# Reshaping a nanobody against a ribonuclease regulator domain

The target was a Paracoccaceae protein containing a regulator of ribonuclease activity B domain, and the sequence used may cover just one domain. Its binding site combined a β-sheet edge, a neighboring helix and acidic loops.

Target sequence: MDLKQQKAETEQVFREIQSMESLPEKACINFQFVTDEPKADWDGFTEAAEAAGYTVEWYEADDEDDEDCLEITTGPVVLTFENLWAEEEKLTLMAAIYGFIADGWGFFEEE

Starting nanobody: EVQLLESGGGEVQPGGSLRLSCAASGFTVSEDVMSWYRQAPGKQREWVSIILKSGSTLYAESVKGRFTISRDNAKNTLYLQMSSLRAEDTAVYYCARLDFLAFVGRRGPPHDYWGQGTLVTVKP

Modelled complex:
Amino acid sequence: MDLKQQKAETEQVFREIQSMESLPEKACINFQFVTDEPKADWDGFTEAAEAAGYTVEWYEADDEDDEDCLEITTGPVVLTFENLWAEEEKLTLMAAIYGFIADGWGFFEEE
Amino acid sequence: EVQLLESGGGEVQPGGSLRLSCAASGFTVSEDVMSWYRQAPGKQREWVSIILKSGSTLYAESVKGRFTISRDNAKNTLYLQMSSLRAEDTAVYYCARLDFLAFVGRRGPPHDYWGQGTLVTVKP
Repeated sequence: MDLKQQKAETEQVFREIQSMESLPEKACINFQFVTDEPKADWDGFTEAAEAAGYTVEWYEADDEDDEDCLEITTGPVVLTFENLWAEEEKLTLMAAIYGFIADGWGFFEEE
Repeated sequence: EVQLLESGGGEVQPGGSLRLSCAASGFTVSEDVMSWYRQAPGKQREWVSIILKSGSTLYAESVKGRFTISRDNAKNTLYLQMSSLRAEDTAVYYCARLDFLAFVGRRGPPHDYWGQGTLVTVKP
């Protein structure tokens, strides 16, 4: 994994969205994690993320065109690139311990 | 129930054009965030384009300047106009309705609403 490249890609996309949309001051951020390792520790990653205050959801694919995915959602944060990257970096590093790879992010307004 | 039905795929020569359609039911395309993804044989699914609630659009770098996402509110349909097609554009194309203000990722959200896909083949 190349955190410097990942950061640059996230910044480019976030700032482009920010330039085109009236974004809310706060949002919940959702991160997607995938694995191609049979030994990936789904329970361990879940426990670590929940202990850090995140909500975790598992998605098991029902056919071979989909992939199993672990979604991690923050509580409401001030929606800035700096906060988005802080969460993404933290979770990317945590995911790697348990055999998971960051695959994407999105955000939504609660309420 | 939300349903998405892609159509418009087919075979085309390099440099050609196609327009894909995604007919939606169970929601109004003009009020939601919608996206196109594609999956080439033997490759991971990848993001192509997104249209946000405001109507603003974003494109993957590989398709920027060649593809245009749009929607027709009267027909409740999302479109992907593809031009200057290349061999690497060969893939099954999927539309998706996303429950997000924005979402960026190669594979897309796993349990949002997805169509069944339409195949685009660009001949060598």

All structures and binding effects described here were computed, and none was tested experimentally. Numbering runs sequentially along each chain, with no antibody scheme, and residues belong to the binder unless marked as the target's.

In the starting model, CDR3 lay along the sheet, making backbone hydrogen bonds to target Asp103, Trp105 and Phe107, while CDR2 met the helix and target Glu21 just beyond it. Each step altered the incumbent, the best design so far.

## CDR2 and the sheet edge

Step 1 made S56T/F103W. Ser56 had touched target Met20 and hydrogen-bonded to its backbone, while Phe103 lay against target Gln32, Trp105 and Gly106. Computed binding went down sharply, and no reliable pose emerged. Both side chains grew, so crowding was possible, but their effects could not be separated.

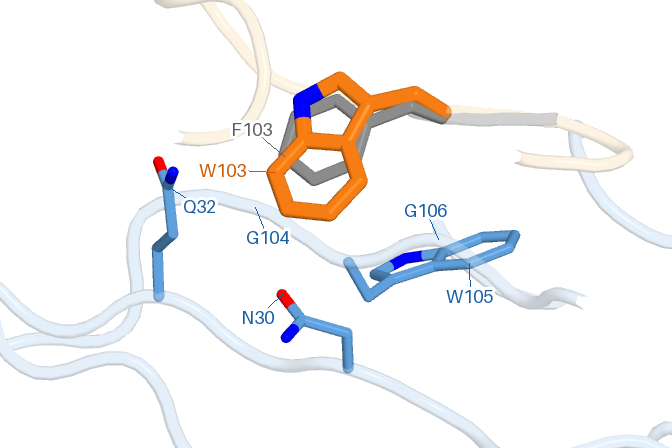
F103W is shown with the old side chain gray, the new one orange, and target residues including Gln32 and Trp105 blue. These views use one predicted model apiece and draw its polar contacts as dashes; the description keeps to bonds found in a majority of the models.

Step 2 tried L58R/L101I. Leu58 had rested on target Glu16, Ile17 and Met20, and Leu101 on target Pro24, Phe107 and Phe108. The variant was predicted to bind much more weakly. It had no dependable placement to show whether the new charge or the altered branching was responsible.

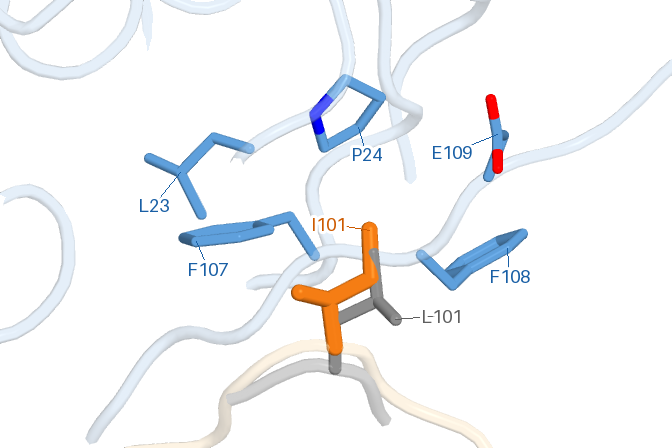
L101I is shown beside target Pro24, Phe107 and Phe108.

In step 3, S54D/R106V replaced a serine hydrogen-bonded to target Glu21 and an arginine salt-bridged to target Asp103. The modelled interface deteriorated severely, leaving the pose uncertain. Adding an acid while removing a base probably suited this acidic surface poorly.

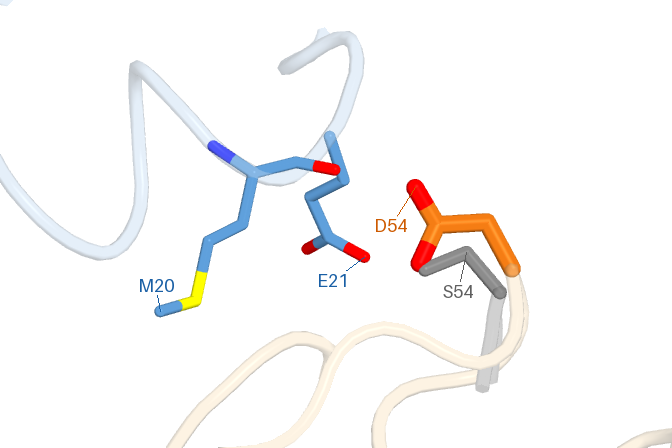
S54D is shown near target Met20 and Glu21.

Step 4, L52Y/F103R, changed the leucine touching target Glu21 and the phenylalanine on the sheet. Computed binding fell steeply. Tyr52 still touched target Glu21, and Arg103 gained hydrogen bonds to target Asn30 and Gln32 and a salt bridge to target Glu71. However, contact with target Trp105 and Gly106 disappeared at that position, and Arg107 left target Val34. The polar bonds may not have repaid the lost aromatic packing.

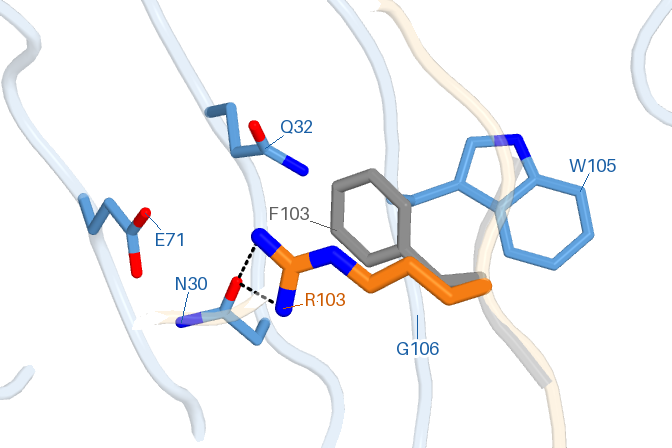
F103R is shown among target Asn30, Gln32, Glu71 and Trp105.

Step 5 applied L52K/S54Y to two neighbors of target Glu21. Predicted binding was far weaker, with no trustworthy pose. Lysine can pair with glutamate, but these longer side chains may have fitted poorly.

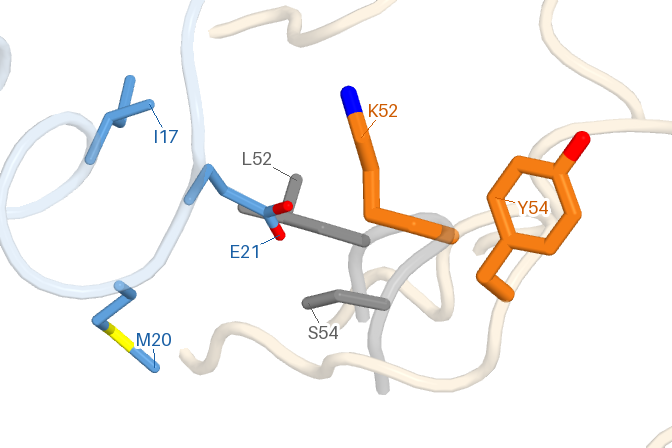
L52K/S54Y is shown with target Ile17, Met20 and Glu21.

Step 6 combined S56N/V104E. Ser56 had met target Met20, and Val104 had nestled against target Val13 and Trp105. The modelled interface deteriorated, so the starting design remained the incumbent. Both replacements kept those contacts, and Asn56 added a hydrogen bond to target Glu21, though Arg107 lost its packing against target Glu67. A carboxylate in a hydrophobic spot was a plausible cost.

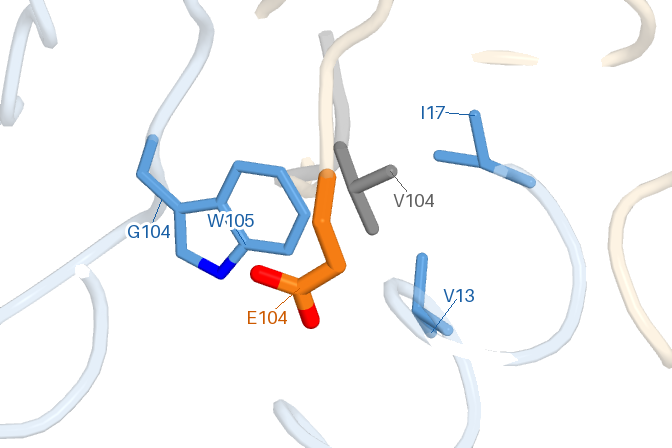
V104E is shown beside target Val13, Ile17 and Trp105.

## The sheet face and the helix

Step 7 introduced F103W/P110A. Phe103 had covered target Gln32, Trp105 and Gly106, while Pro110 touched target Tyr59, Cys69 and Glu71. Computed binding went up, making this the incumbent. Trp103 additionally reached target Asn30 and Gly104. Ala110 stayed on target Tyr59 and hydrogen-bonded through its backbone to target Glu71, as framework Gly42 now did to target Asp65. The broader ring may have covered the sheet better, and replacing proline freed a backbone NH. In hindsight, step 1 may have suffered from Thr56, or from pairing tryptophan with Pro110.

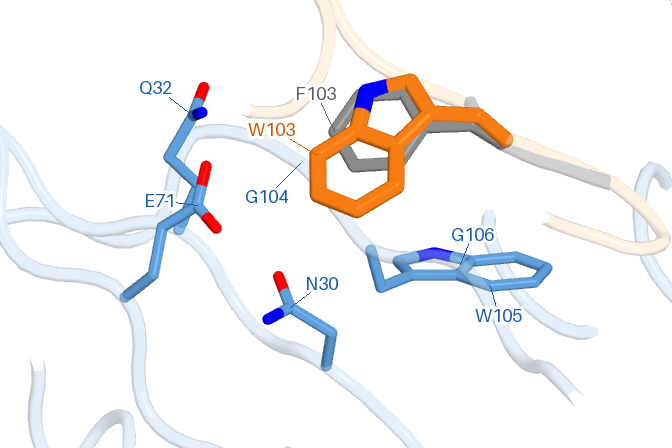
F103W is shown with target Asn30, Gln32, Gly104 and Trp105.

Step 8 made V29F/L58R. Val29, in CDR1, had no persistent target contact, whereas Leu58 leaned on the helix. This design was predicted to bind more tightly, and both changes were carried forward. Arg58 gave up target Ile17 but stayed against target Met20 and Glu16, forming a salt bridge with the latter. That pairing was a likely benefit, although Phe29, still off the interface, could have acted indirectly.

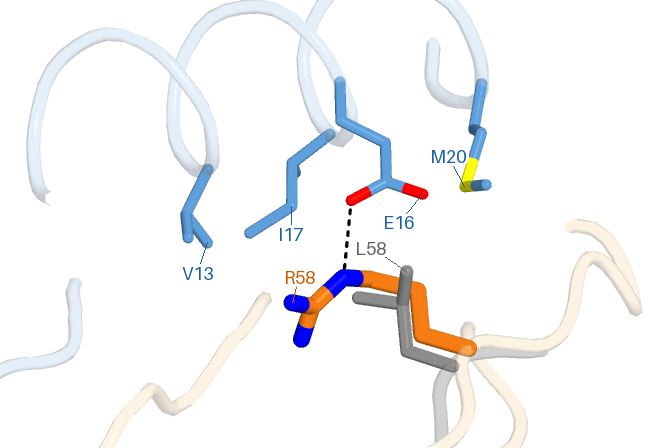
L58R is shown alongside target Glu16, Ile17 and Met20.

## Along the CDR3 strand

Step 9 tried L101I/G108P. Leu101 had contacted target Pro24, Phe107 and Phe108, and the Gly108 backbone by now hydrogen-bonded to target Gln32. The modelled interface deteriorated markedly. Those contacts survived, and Gln44 gained one with target Glu67, so the contacts did not explain the loss. Both replacements restrict the backbone and may have strained it.

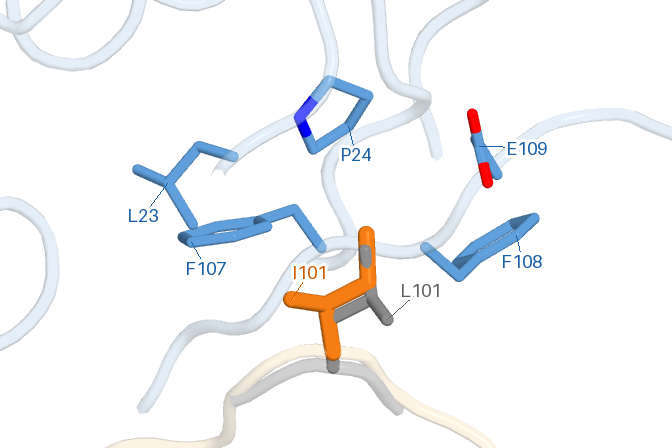
L101I is shown near target Leu23, Pro24 and Phe107.

Step 10, V33A/L101I, paired the same leucine change with trimming a CDR1 valine that lacked stable target contact. Computed binding dropped far below the incumbent's, although neither position changed partners. Ile101 was common to steps 2, 9 and 10, suggesting that branching next to the backbone fitted poorly here, but it was never tested alone.

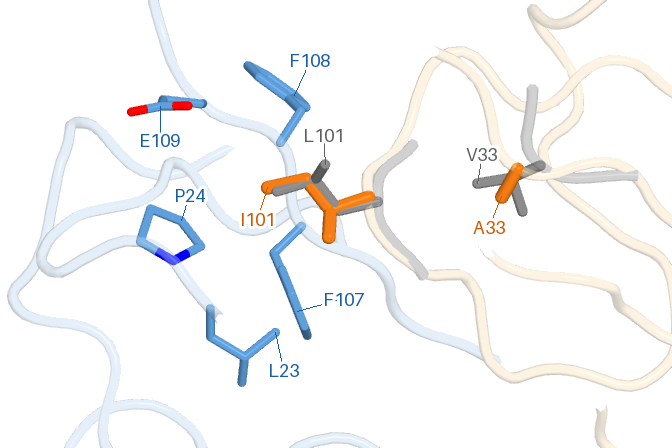
V33A/L101I is shown with target Pro24, Phe107 and Phe108.

In step 11, V104T/G108Y altered the valine against target Val13 and Trp105 and the glycine bonded to target Gln32. Much weaker binding was predicted, and no convincing pose remained. Either a hydroxyl in the hydrophobic patch or a bulky ring replacing glycine could have been responsible.

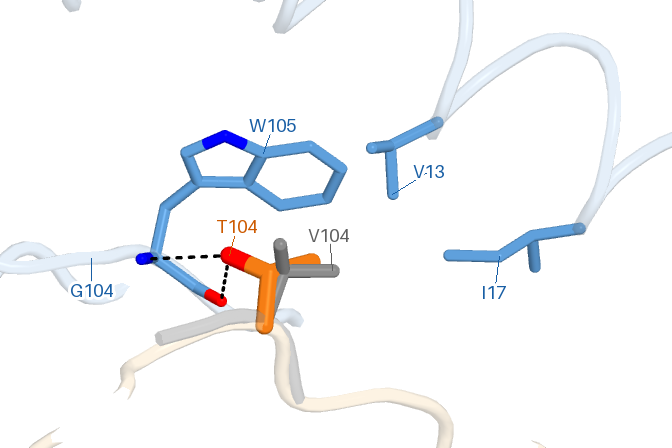
V104T is shown next to target Val13 and Trp105.

Step 12 made S54R/L101E. Ser54 had hydrogen-bonded to target Met20 and Glu21, while Leu101 sat by target Pro24, Phe107 and Phe108. Computed binding was essentially unchanged, and the incumbent stayed. Arg54 held onto target Glu21, Ser56 gained hydrogen bonds to target Met20 and Glu21, and His111 lost one to target Glu71. Glu101 preserved leucine's contacts despite the like charge of nearby target Glu109. Glutamate, like leucine, is unbranched at its β-carbon, so shape may have mattered more than hydrophobicity, unless Arg54 masked a cost.

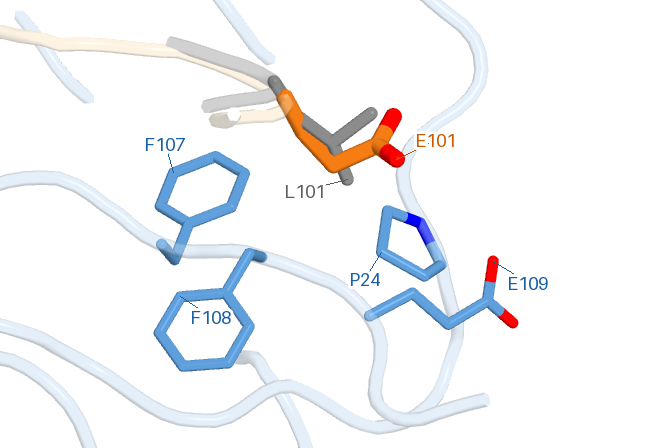
L101E is shown among target Pro24, Phe107, Phe108 and Glu109.

Step 13, R58L/W103F, restored two starting residues in place of the arginine paired with target Glu16 and the tryptophan spanning the sheet. Computed binding went down. Leu58 regained target Ile17 but lacked the salt bridge, and Phe103 did not reach target Asn30 or Gly104. At least one of Arg58 and Trp103 therefore seemed useful, and both were retained.

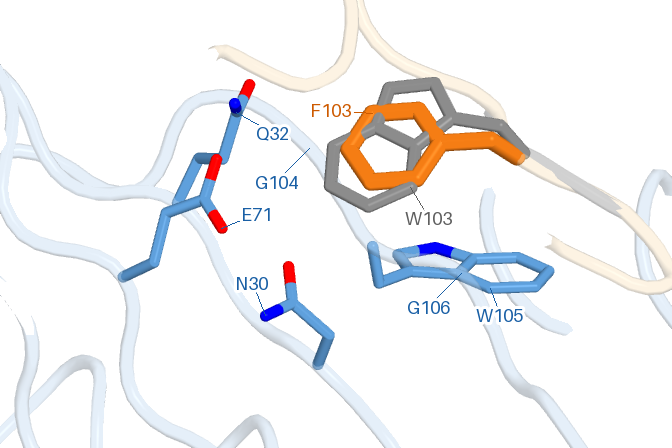
W103F is shown over target Asn30, Gln32, Gly104 and Trp105.

## The acidic loop

Step 14 introduced R107E/G108R. Arg107 had touched target Val34 and formed salt bridges with target Glu67 and Asp103, while Gly108 bonded to target Gln32. The modelled interface deteriorated badly, with no reliable pose. Reversing a charge among acids probably caused repulsion that an arginine one position along could not offset, and losing glycine may also have hurt.

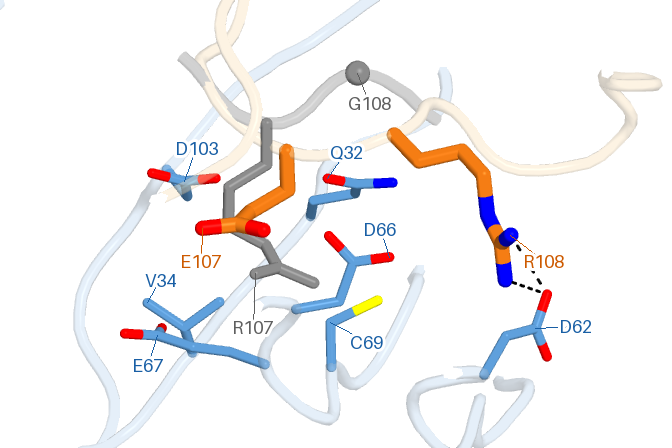
R107E/G108R is shown with target Gln32, Val34, Glu67 and Asp103.

## Around the helix

Step 15 tried S56G/D112A. Ser56 had rested on target Met20, and Asp112 had no lasting target contact. The variant was predicted to bind more tightly and became the incumbent. Gly56 only grazed target Met20 and Glu21, but Leu52 now reached target Ile17 and Gln44 met target Glu67, while His111 lost its hydrogen bond to target Glu71. Glycine may have let CDR2 settle, and removing an acid may have eased long-range repulsion.

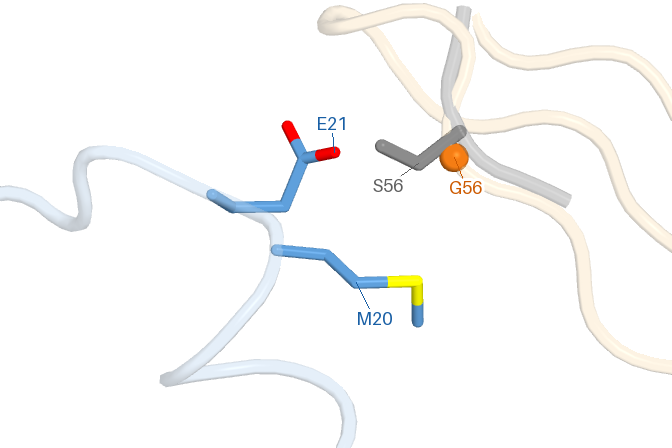
S56G is shown beside target Met20 and Glu21.

Step 16 made K53D/V104L. Lys53 had just brushed target Glu21, and Val104 lay against target Val13 and Trp105. Computed binding went down substantially. Asp53 placed a negative charge near target Glu21, Ser54 lost its backbone bond to that residue, and Leu52 left target Ile17. Leu104 kept valine's contacts. Repulsion, extra bulk or both could have accounted for the drop.

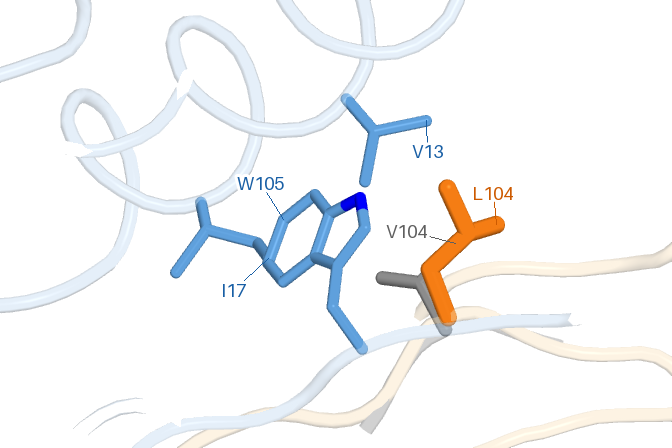
V104L is shown against target Val13, Ile17 and Trp105.

In step 17, L52N/V104H replaced the leucine on target Ile17 and Glu21 and the valine on target Val13 and Trp105. The design was predicted to bind far more weakly. Asn52 hydrogen-bonded to target Glu21, and His104 to target Glu9. However, position 52 lost target Ile17, Ser54 lost hydrogen bonds, and Gln44 no longer lay against target Glu67. The new polar bonds apparently did not compensate for the disturbed fit.

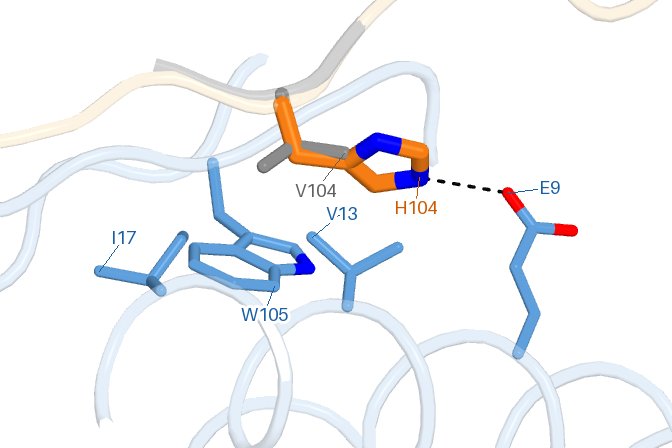
V104H is shown with target Glu9, Val13 and Trp105.

## The whole interface

The best design came from step 15 and carried V29F/S56G/L58R/F103W/P110A/D112A. It was predicted to bind much more tightly than the start, with a confidently modelled interface.

Final nanobody: EVQLLESGGGEVQPGGSLRLSCAASGFTFSEDVMSWYRQAPGKQREWVSIILKSGGTRYAESVKGRFTISRDNAKNTLYLQMSSLRAEDTAVYYCARLDFLAWVGRRGPAHAYWGQGTLVTVKP

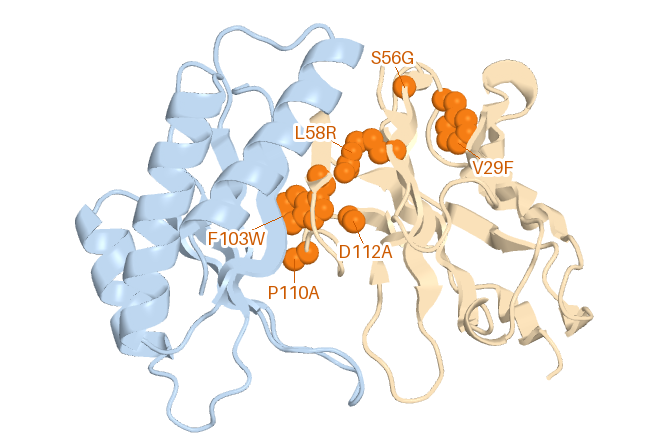
The final complex is shown with the target pale blue, the binder pale orange, and side chains that differ from the start as orange spheres.

The predictions favored a CDR3 paired through its backbone with the target's sheet edge, supported by Phe100, Leu101, Ala102, a broad aromatic at 103 and a compact hydrophobic valine at 104. They also favored arginines at 45, 58, 106 and 107 facing target acids, with Gly108, Ala110 and His111 supplying hydrogen bonds to the sheet. In CDR2, the preferred combination included hydrophobic Leu52, hydrogen-bonding Ser54 and minimal Gly56.

Because changes came in pairs, individual preferences remained inferences. The models argued against isoleucine at 101, polar or larger residues at 104, replacing Gly108, and acids at 53, 54 or 107. Across this site, they favored polar contacts that preserved the central hydrophobic packing.